Engineer: What is the target?

Analyst: A bacterial RNA pyrophosphohydrolase from Pseudomonadota. Its site combines a greasy helical patch, an exposed loop and several basic side chains.

Engineer: The target sequence is: MNLYRQGVGIVLINTNKQVFTGRRMDMLKDVWQMPQGGINDKEDRLSAAYRELEEETSIKPHMISIIAQTKDLLSYDFPENLSKNVMGGKFSGQQQRWYLCMFLGSESDINVNTKDPEFDSWCWMDPEELIVQIVDFKKSVYKMVFKEFSEKLNK

The starting binder, a three-helix miniprotein of 65 residues, is: DEEYQVDIIEFLYEVIDMFKEDDDFTSEEIDSLEDALKEAVKNVATLEQLEKVQEKFKEVIESKQ

The two are predicted to dock like this:
Amino acid sequence: MNLYRQGVGIVLINTNKQVFTGRRMDMLKDVWQMPQGGINDKEDRLSAAYRELEEETSIKPHMISIIAQTKDLLSYDFPENLSKNVMGGKFSGQQQRWYLCMFLGSESDINVNTKDPEFDSWCWMDPEELIVQIVDFKKSVYKMVFKEFSEKLNK
Amino acid sequence: DEEYQVDIIEFLYEVIDMFKEDDDFTSEEIDSLEDALKEAVKNVATLEQLEKVQEKFKEVIESKQ
Repeated sequence: MNLYRQGVGIVLINTNKQVFTGRRMDMLKDVWQMPQGGINDKEDRLSAAYRELEEETSIKPHMISIIAQTKDLLSYDFPENLSKNVMGGKFSGQQQRWYLCMFLGSESDINVNTKDPEFDSWCWMDPEELIVQIVDFKKSVYKMVFKEFSEKLNK
Repeated sequence: DEEYQVDIIEFLYEVIDMFKEDDDFTSEEIDSLEDALKEAVKNVATLEQLEKVQEKFKEVIESKQ
């Protein structure tokens, strides 16, 4: 049986149906991704989504409205050769619940310079552009997320 | 091939995040691995440097067996 790290992801949209994305710190080149993270002990997934968003962006729970979530947990695999080489194949990837959220705050409320920063910059990005900007092994889960939310992401 | 190096780097950050959730790994071990990865990235993360970082991760993981 393959093990998957349990997590959450956040599709945060503005009124133009663009998604919030951050530029990852400490990468060889620009890599952009939506906020995501793991689930703390005894924490439910929705609570984890609010917590991860705030930790990475300073966006507080009252600044968003939850519109939808993915029906099933969505998974992505790590590159198999890397997982086998480093971990003996112990973990295959991540399994995540994704939440679609409307941004209700002001852009001045967004601050990625947090205590333990994940991002050094942010922007609103069209979903099609973000598919280009995410690392290769996460492209499939991003495509599944955007497909599931497509009716709500259409402009 | 920067695309492959980016995949290795992101994979190793994901492994660090998983270790932070696992009681078998001490904060000293996690910090050492994260520092090694960040140092390799600052030095243009050649495949040879990333192979050395992967070996450090592998050594820590194997020490738990």

How do they meet?

Analyst: Mostly through the binder's first helix. Every structure and effect on binding here is computed, not measured.

Engineer: Where do the binder replacements Glu2→Gln, Ile8→Phe, Val15→Lys and Asp17→Gln stand against the start, our first incumbent?

Analyst: Far behind, as predicted, with no reliable pose. Binder Ile8 and Val15 originally meet target Leu82 and Met87. Extra bulk or charge may disrupt that greasy patch, but no replacement is isolated.

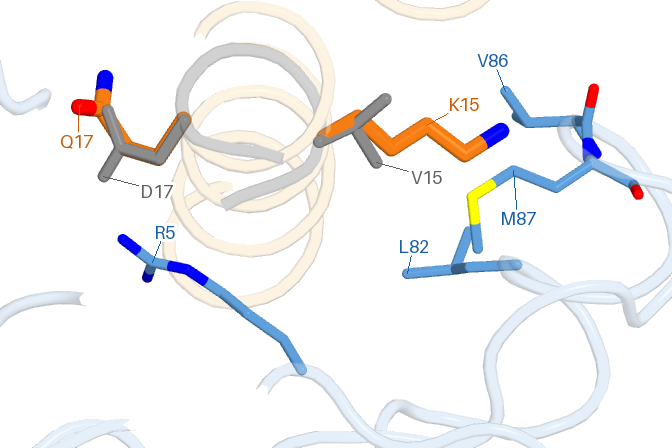
Val15→Lys and Asp17→Gln overlaid on the earlier pose, with old side chains gray, new ones orange, and target Arg5, Leu82, Val86 and Met87 blue. Only one of the repeated predictions is pictured each time, with dashes for its possible hydrogen bonds; the text counts only contacts that most of the models share.

Engineer: Would Glu10→Asn, Glu21→Val and Lys38→Arg count as affinity-maturing?

Analyst: No, predicted affinity erodes. Binder position 10 trades salt bridges with target Arg24 and Lys138 for a hydrogen bond to the lysine. Binder Val21 cannot keep the bridge to target Arg5, while Arg38 retains the one to target Asp26. Either loss could contribute.

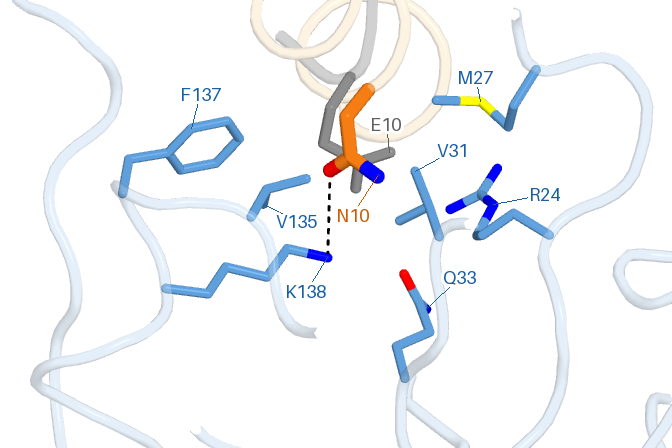
Glu10→Asn near target Arg24, Val135, Phe137 and Lys138.

Engineer: Say we introduce Phe11→Leu. Gain, loss or no real change?

Analyst: A predicted loss. The binder's ring reaches target Phe78, Leu82, Ser83, Val86 and Met87, whereas leucine reaches only Phe78 and Leu82. This pocket apparently needs a broad side chain to fill it.

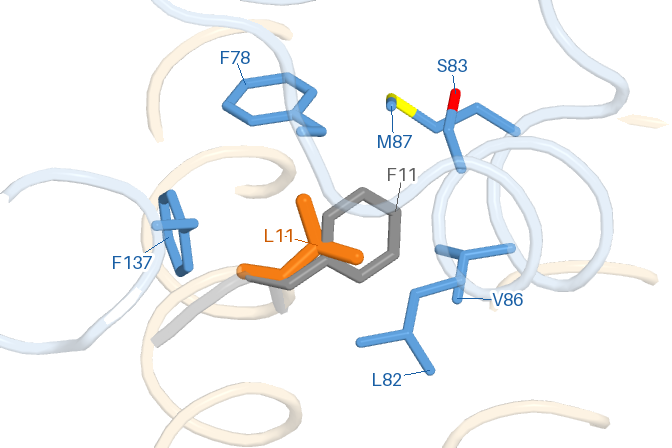
Phe11→Leu among target Phe78, Leu82, Val86 and Met87.

Engineer: Where does the variant with Asp7→Thr, Glu10→Ala and Lys58→Arg stand?

Analyst: Ahead in the prediction, so it becomes the incumbent. Binder Thr7 removes a negative charge near target Asp136, and Arg58 hydrogen-bonds to target Asn85, which lysine only grazes. Binder Ala10 still meets target Val135 and Phe137, but without salt bridges, so those seem dispensable here. The three share the credit.

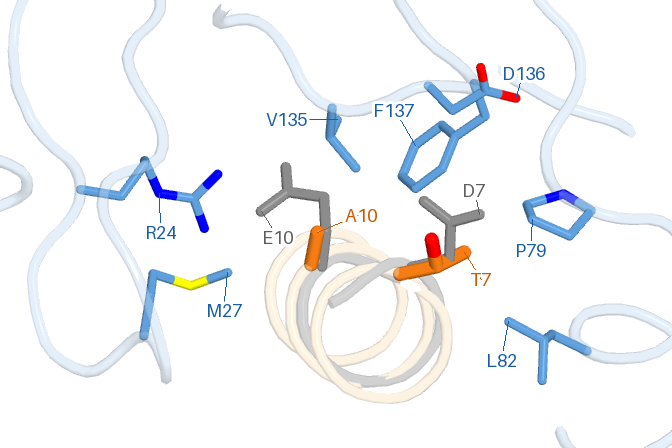
Glu10→Ala and Asp7→Thr near target Arg24, Val135, Asp136 and Phe137.

Engineer: Do Val6→Ile, Glu21→Asp, Val44→Ile and Ile61→Ala mature affinity?

Analyst: No, they erode it in the model. Binder Ile6 adds contact with target Leu28, and Ile44 changes little. But binder Asp21 loses target Gly38 while still bridging Arg5, and Ala61 largely withdraws from target Val86 and Met87. The shortened side chains are plausible causes.

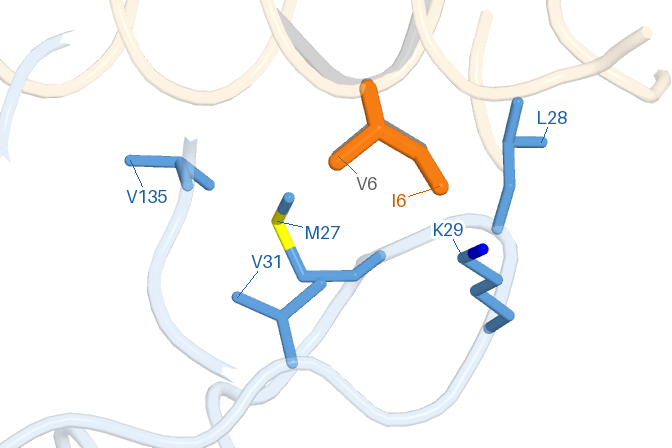
Val6→Ile beside target Met27, Leu28 and Lys29.

Engineer: Gain, loss or no real change with Met18→Ile, Glu21→Tyr and Arg58→Gln?

Analyst: No real change is predicted, and the incumbent stays. Binder Tyr21 swaps its salt bridge for wider packing and a hydrogen bond to target Arg51. Binder Ile18 loses target Met87, and Gln58 bonds only to the backbone of target Asn85. These may cancel out.

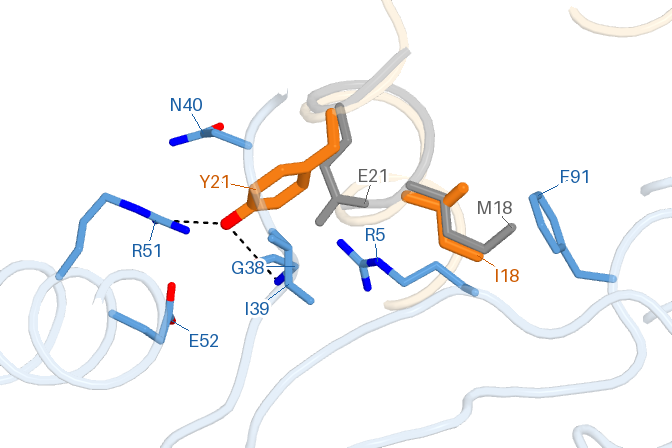
Glu21→Tyr and Met18→Ile near target Arg5, Gly38, Arg51 and Phe91.

Engineer: Where do Gln5→Arg, Asp17→Gly, Met18→Ile and Phe25→Val put us?

Analyst: Ahead in predicted binding, and all four carry forward. Binder Gly17 removes an acid near target Glu118, plausibly easing repulsion. Binder Arg5 keeps contact with target Leu28, Ile18 preserves methionine's contacts, and position 25 has no steady partner. Their separate effects are unknown.

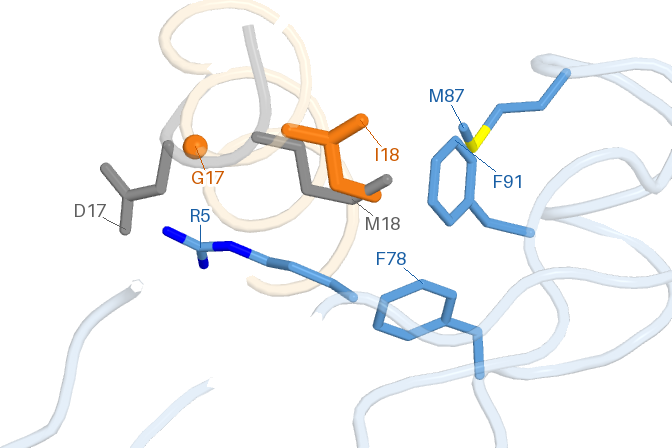
Met18→Ile and Asp17→Gly near target Arg5, Phe78, Met87 and Phe91.

Engineer: Are Arg5→Lys, Ala10→Glu, Tyr13→Asn and Val44→Lys affinity-maturing?

Analyst: No, predicted affinity stays flat, so none is kept. Binder Glu10 restores the bridges to target Arg24 and Lys138, Lys5 still meets target Leu28, and the other two make only glancing contact. Burying charges costs them their water, which may offset what the bridges offer.

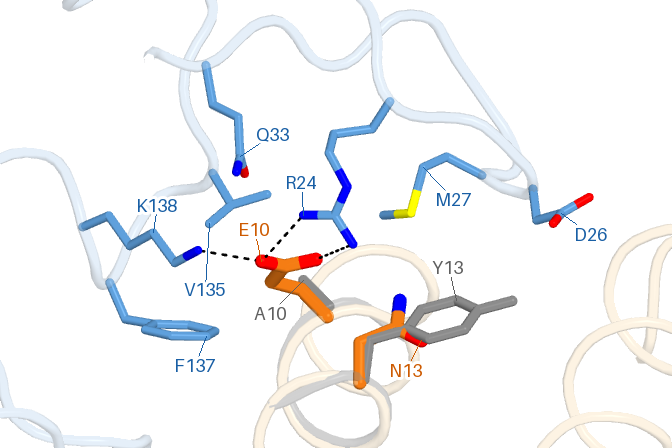
Ala10→Glu and Tyr13→Asn near target Arg24, Asp26 and Lys138.

Engineer: Say we make Val44→Gly alone. Gain or loss?

Analyst: Neither is predicted, and valine stays. This binder loop position only brushes target Leu28, with or without a side chain.

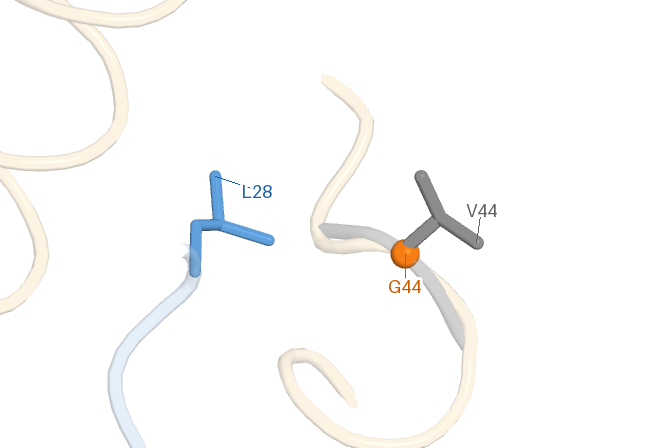
Val44→Gly beside target Leu28.

Engineer: Where does Phe19→Leu stand?

Analyst: Ahead in the model, making it the new incumbent. Neither residue steadily touches the target, so contacts don't explain this. An effect on the binder's own packing is possible.

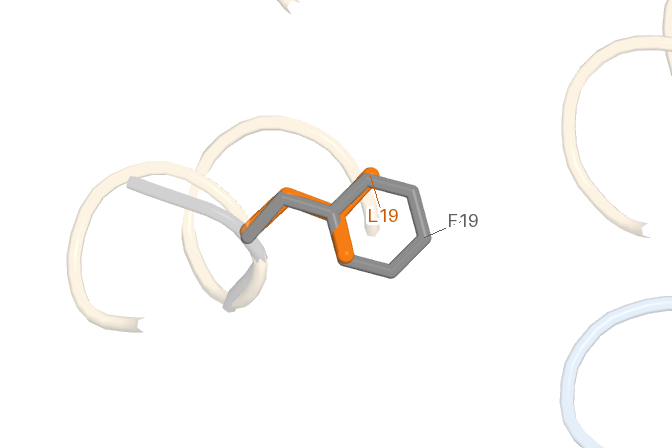
Phe19→Leu, with no target residue close enough to draw.

Engineer: Would Ile9→Val mature affinity?

Analyst: No, computed affinity holds steady, and isoleucine stays. Both binder side chains rest against target Met27 and Leu28, so the extra carbon seems unnecessary.

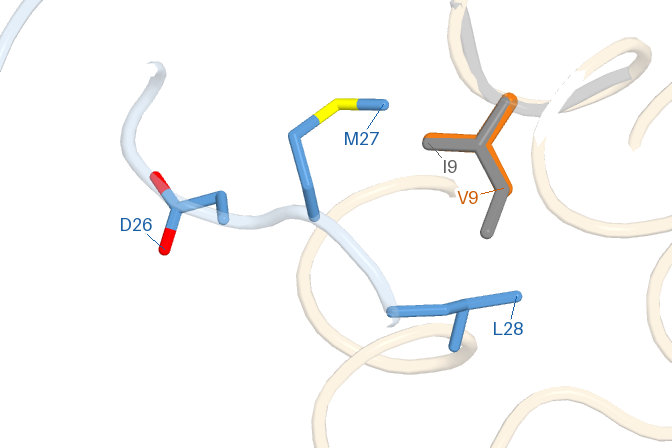
Ile9→Val beside target Asp26, Met27 and Leu28.

Engineer: Gain, loss or no real change from Arg5→Phe, Thr7→Val, Phe11→Ile and Arg58→Ile?

Analyst: A large predicted loss. Binder positions 5 and 7 keep their partners. Binder Ile11 picks up target Pro79 but loses Ser83 and Met87, and Ile58 cannot hydrogen-bond to target Asn85. The missing ring is a suspect, given Phe11→Leu, though it isn't isolated here.

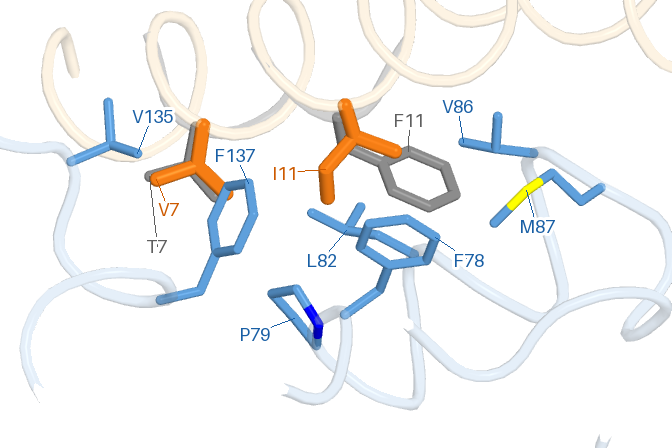
Phe11→Ile and Thr7→Val near target Phe78, Leu82, Met87 and Phe137.

Engineer: Where does the variant with Phe11→Leu, Leu12→Gly, Glu14→Lys and Arg58→Ala stand?

Analyst: Far behind in the prediction, with no dependable placement on the target. Besides the ring, it removes the side chains meeting target Val86 and Asn85. Binder Glu14 bridges target Lys138 and hydrogen-bonds to Gln36 and Gln94, so lysine there would probably meet repulsion.

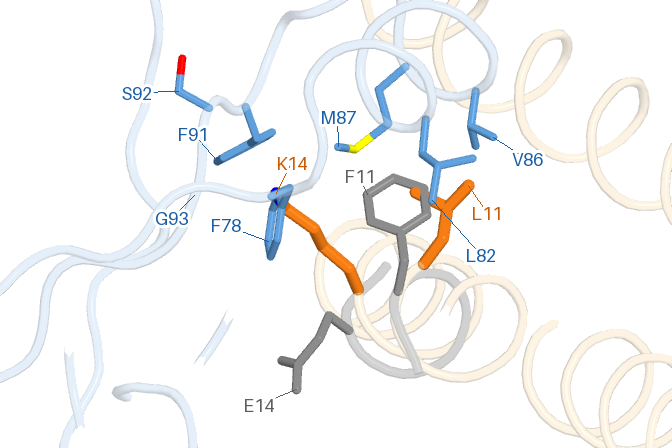
Phe11→Leu and Glu14→Lys overlaid on the earlier pose, near target Phe78, Leu82, Val86 and Met87.

Engineer: Are Val6→Phe, Val44→Tyr and Gln54→Lys affinity-maturing?

Analyst: No, modelled affinity erodes. Binder Phe6 leaves target Leu28 and reaches Met27, Val31 and Val135, while Tyr44 stays peripheral. Binder Lys54 loses the hydrogen bond to target Asn85. That loss or the ring's bulk could be responsible.

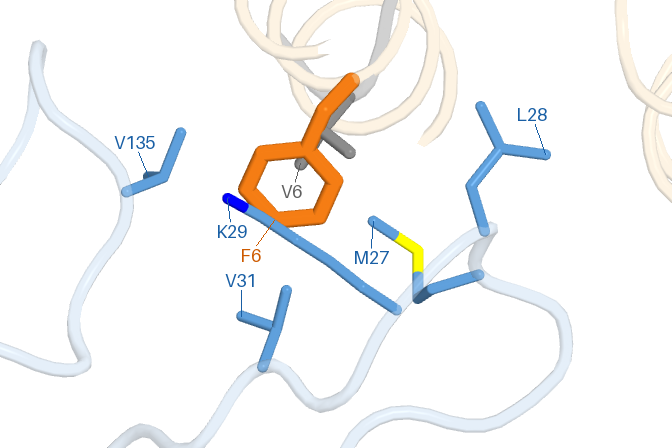
Val6→Phe among target Met27, Leu28, Lys29, Val31 and Val135.

Engineer: Say we revisit Val44→Gly, now with binder Leu19 present. Gain or loss?

Analyst: No real predicted change, so valine remains. Contact with target Leu28 is marginal either way.

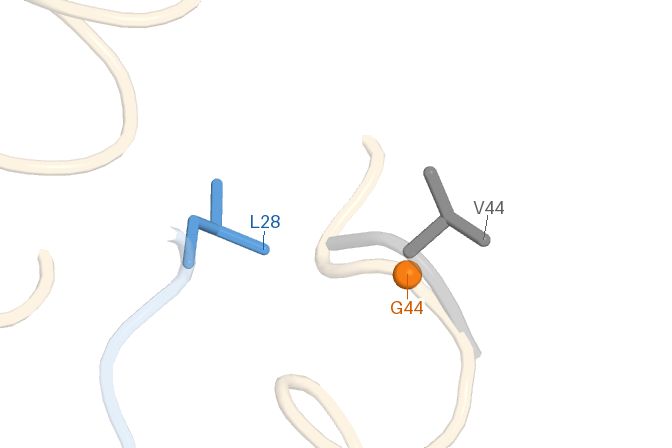
Val44→Gly near target Leu28.

Engineer: Where do Ile9→Val, Thr46→Asn and Lys52→Ala stand?

Analyst: Level with the incumbent in the model, so they aren't adopted. Binder Val9 keeps target Met27 and Leu28, and the other two positions have no lasting partner.

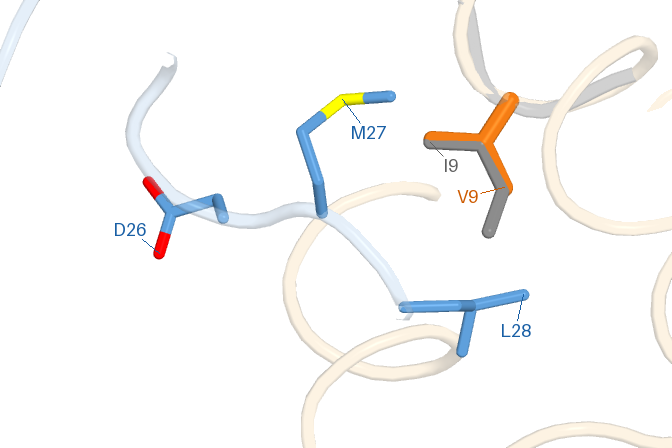
Ile9→Val next to target Met27 and Leu28.

Engineer: Would Glu3→Met, Glu14→Asp and Phe57→Leu mature affinity?

Analyst: No, they erode predicted affinity. Binder Met3 forfeits a salt bridge to target Lys29, while Leu57 still meets target Val86. Binder Asp14 bridges target Arg24 and Lys138 but loses Gln36, Gln94, Phe78 and Phe137, suggesting that reach matters as well as charge.

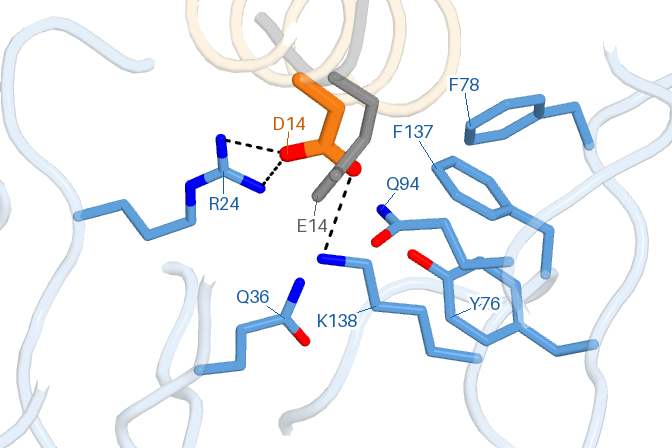
Glu14→Asp near target Arg24, Gln36, Gln94 and Lys138.

Engineer: Which design is best overall?

Analyst: The Phe19→Leu variant, which also carries Gln5→Arg, Asp7→Thr, Glu10→Ala, Asp17→Gly, Met18→Ile, Phe25→Val and Lys58→Arg. It is predicted to bind far better than the start, with a confident interface.

Its sequence is: DEEYRVTIIAFLYEVIGILKEDDDVTSEEIDSLEDALKEAVKNVATLEQLEKVQEKFREVIESKQ

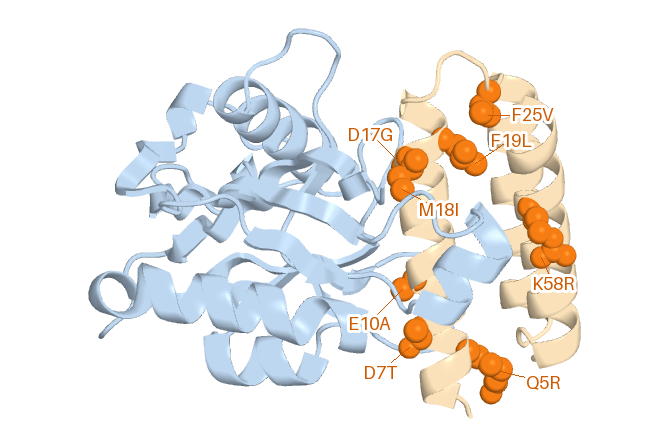
The final complex, with the target pale blue, the binder pale orange and side chains differing from the start as orange spheres.

Engineer: So what does this target want?

Analyst: The predictions favor phenylalanine at binder position 11, against target Phe78, Leu82, Val86 and Met87, with aliphatic support from binder positions 8, 12, 15, 18 and 61. Modest hydrophobic side chains at binder positions 6 and 9 suit the loop around target Leu28.

Mostly on evidence from combined replacements, they also favor glutamate at binder position 14 for target Gln36, Gln94 and Lys138, and hydrogen-bonding side chains at binder positions 54 and 58 for target Asn85. Binder Glu3 and Glu21 complement target Lys29 and Arg5, while alanine suffices at binder position 10, and position 44 is tolerant.

They argue against shrinking binder Phe11, shortening or reversing the charge of binder Glu14, putting charge into the greasy patch, and leaving acids near target Asp136 and Glu118.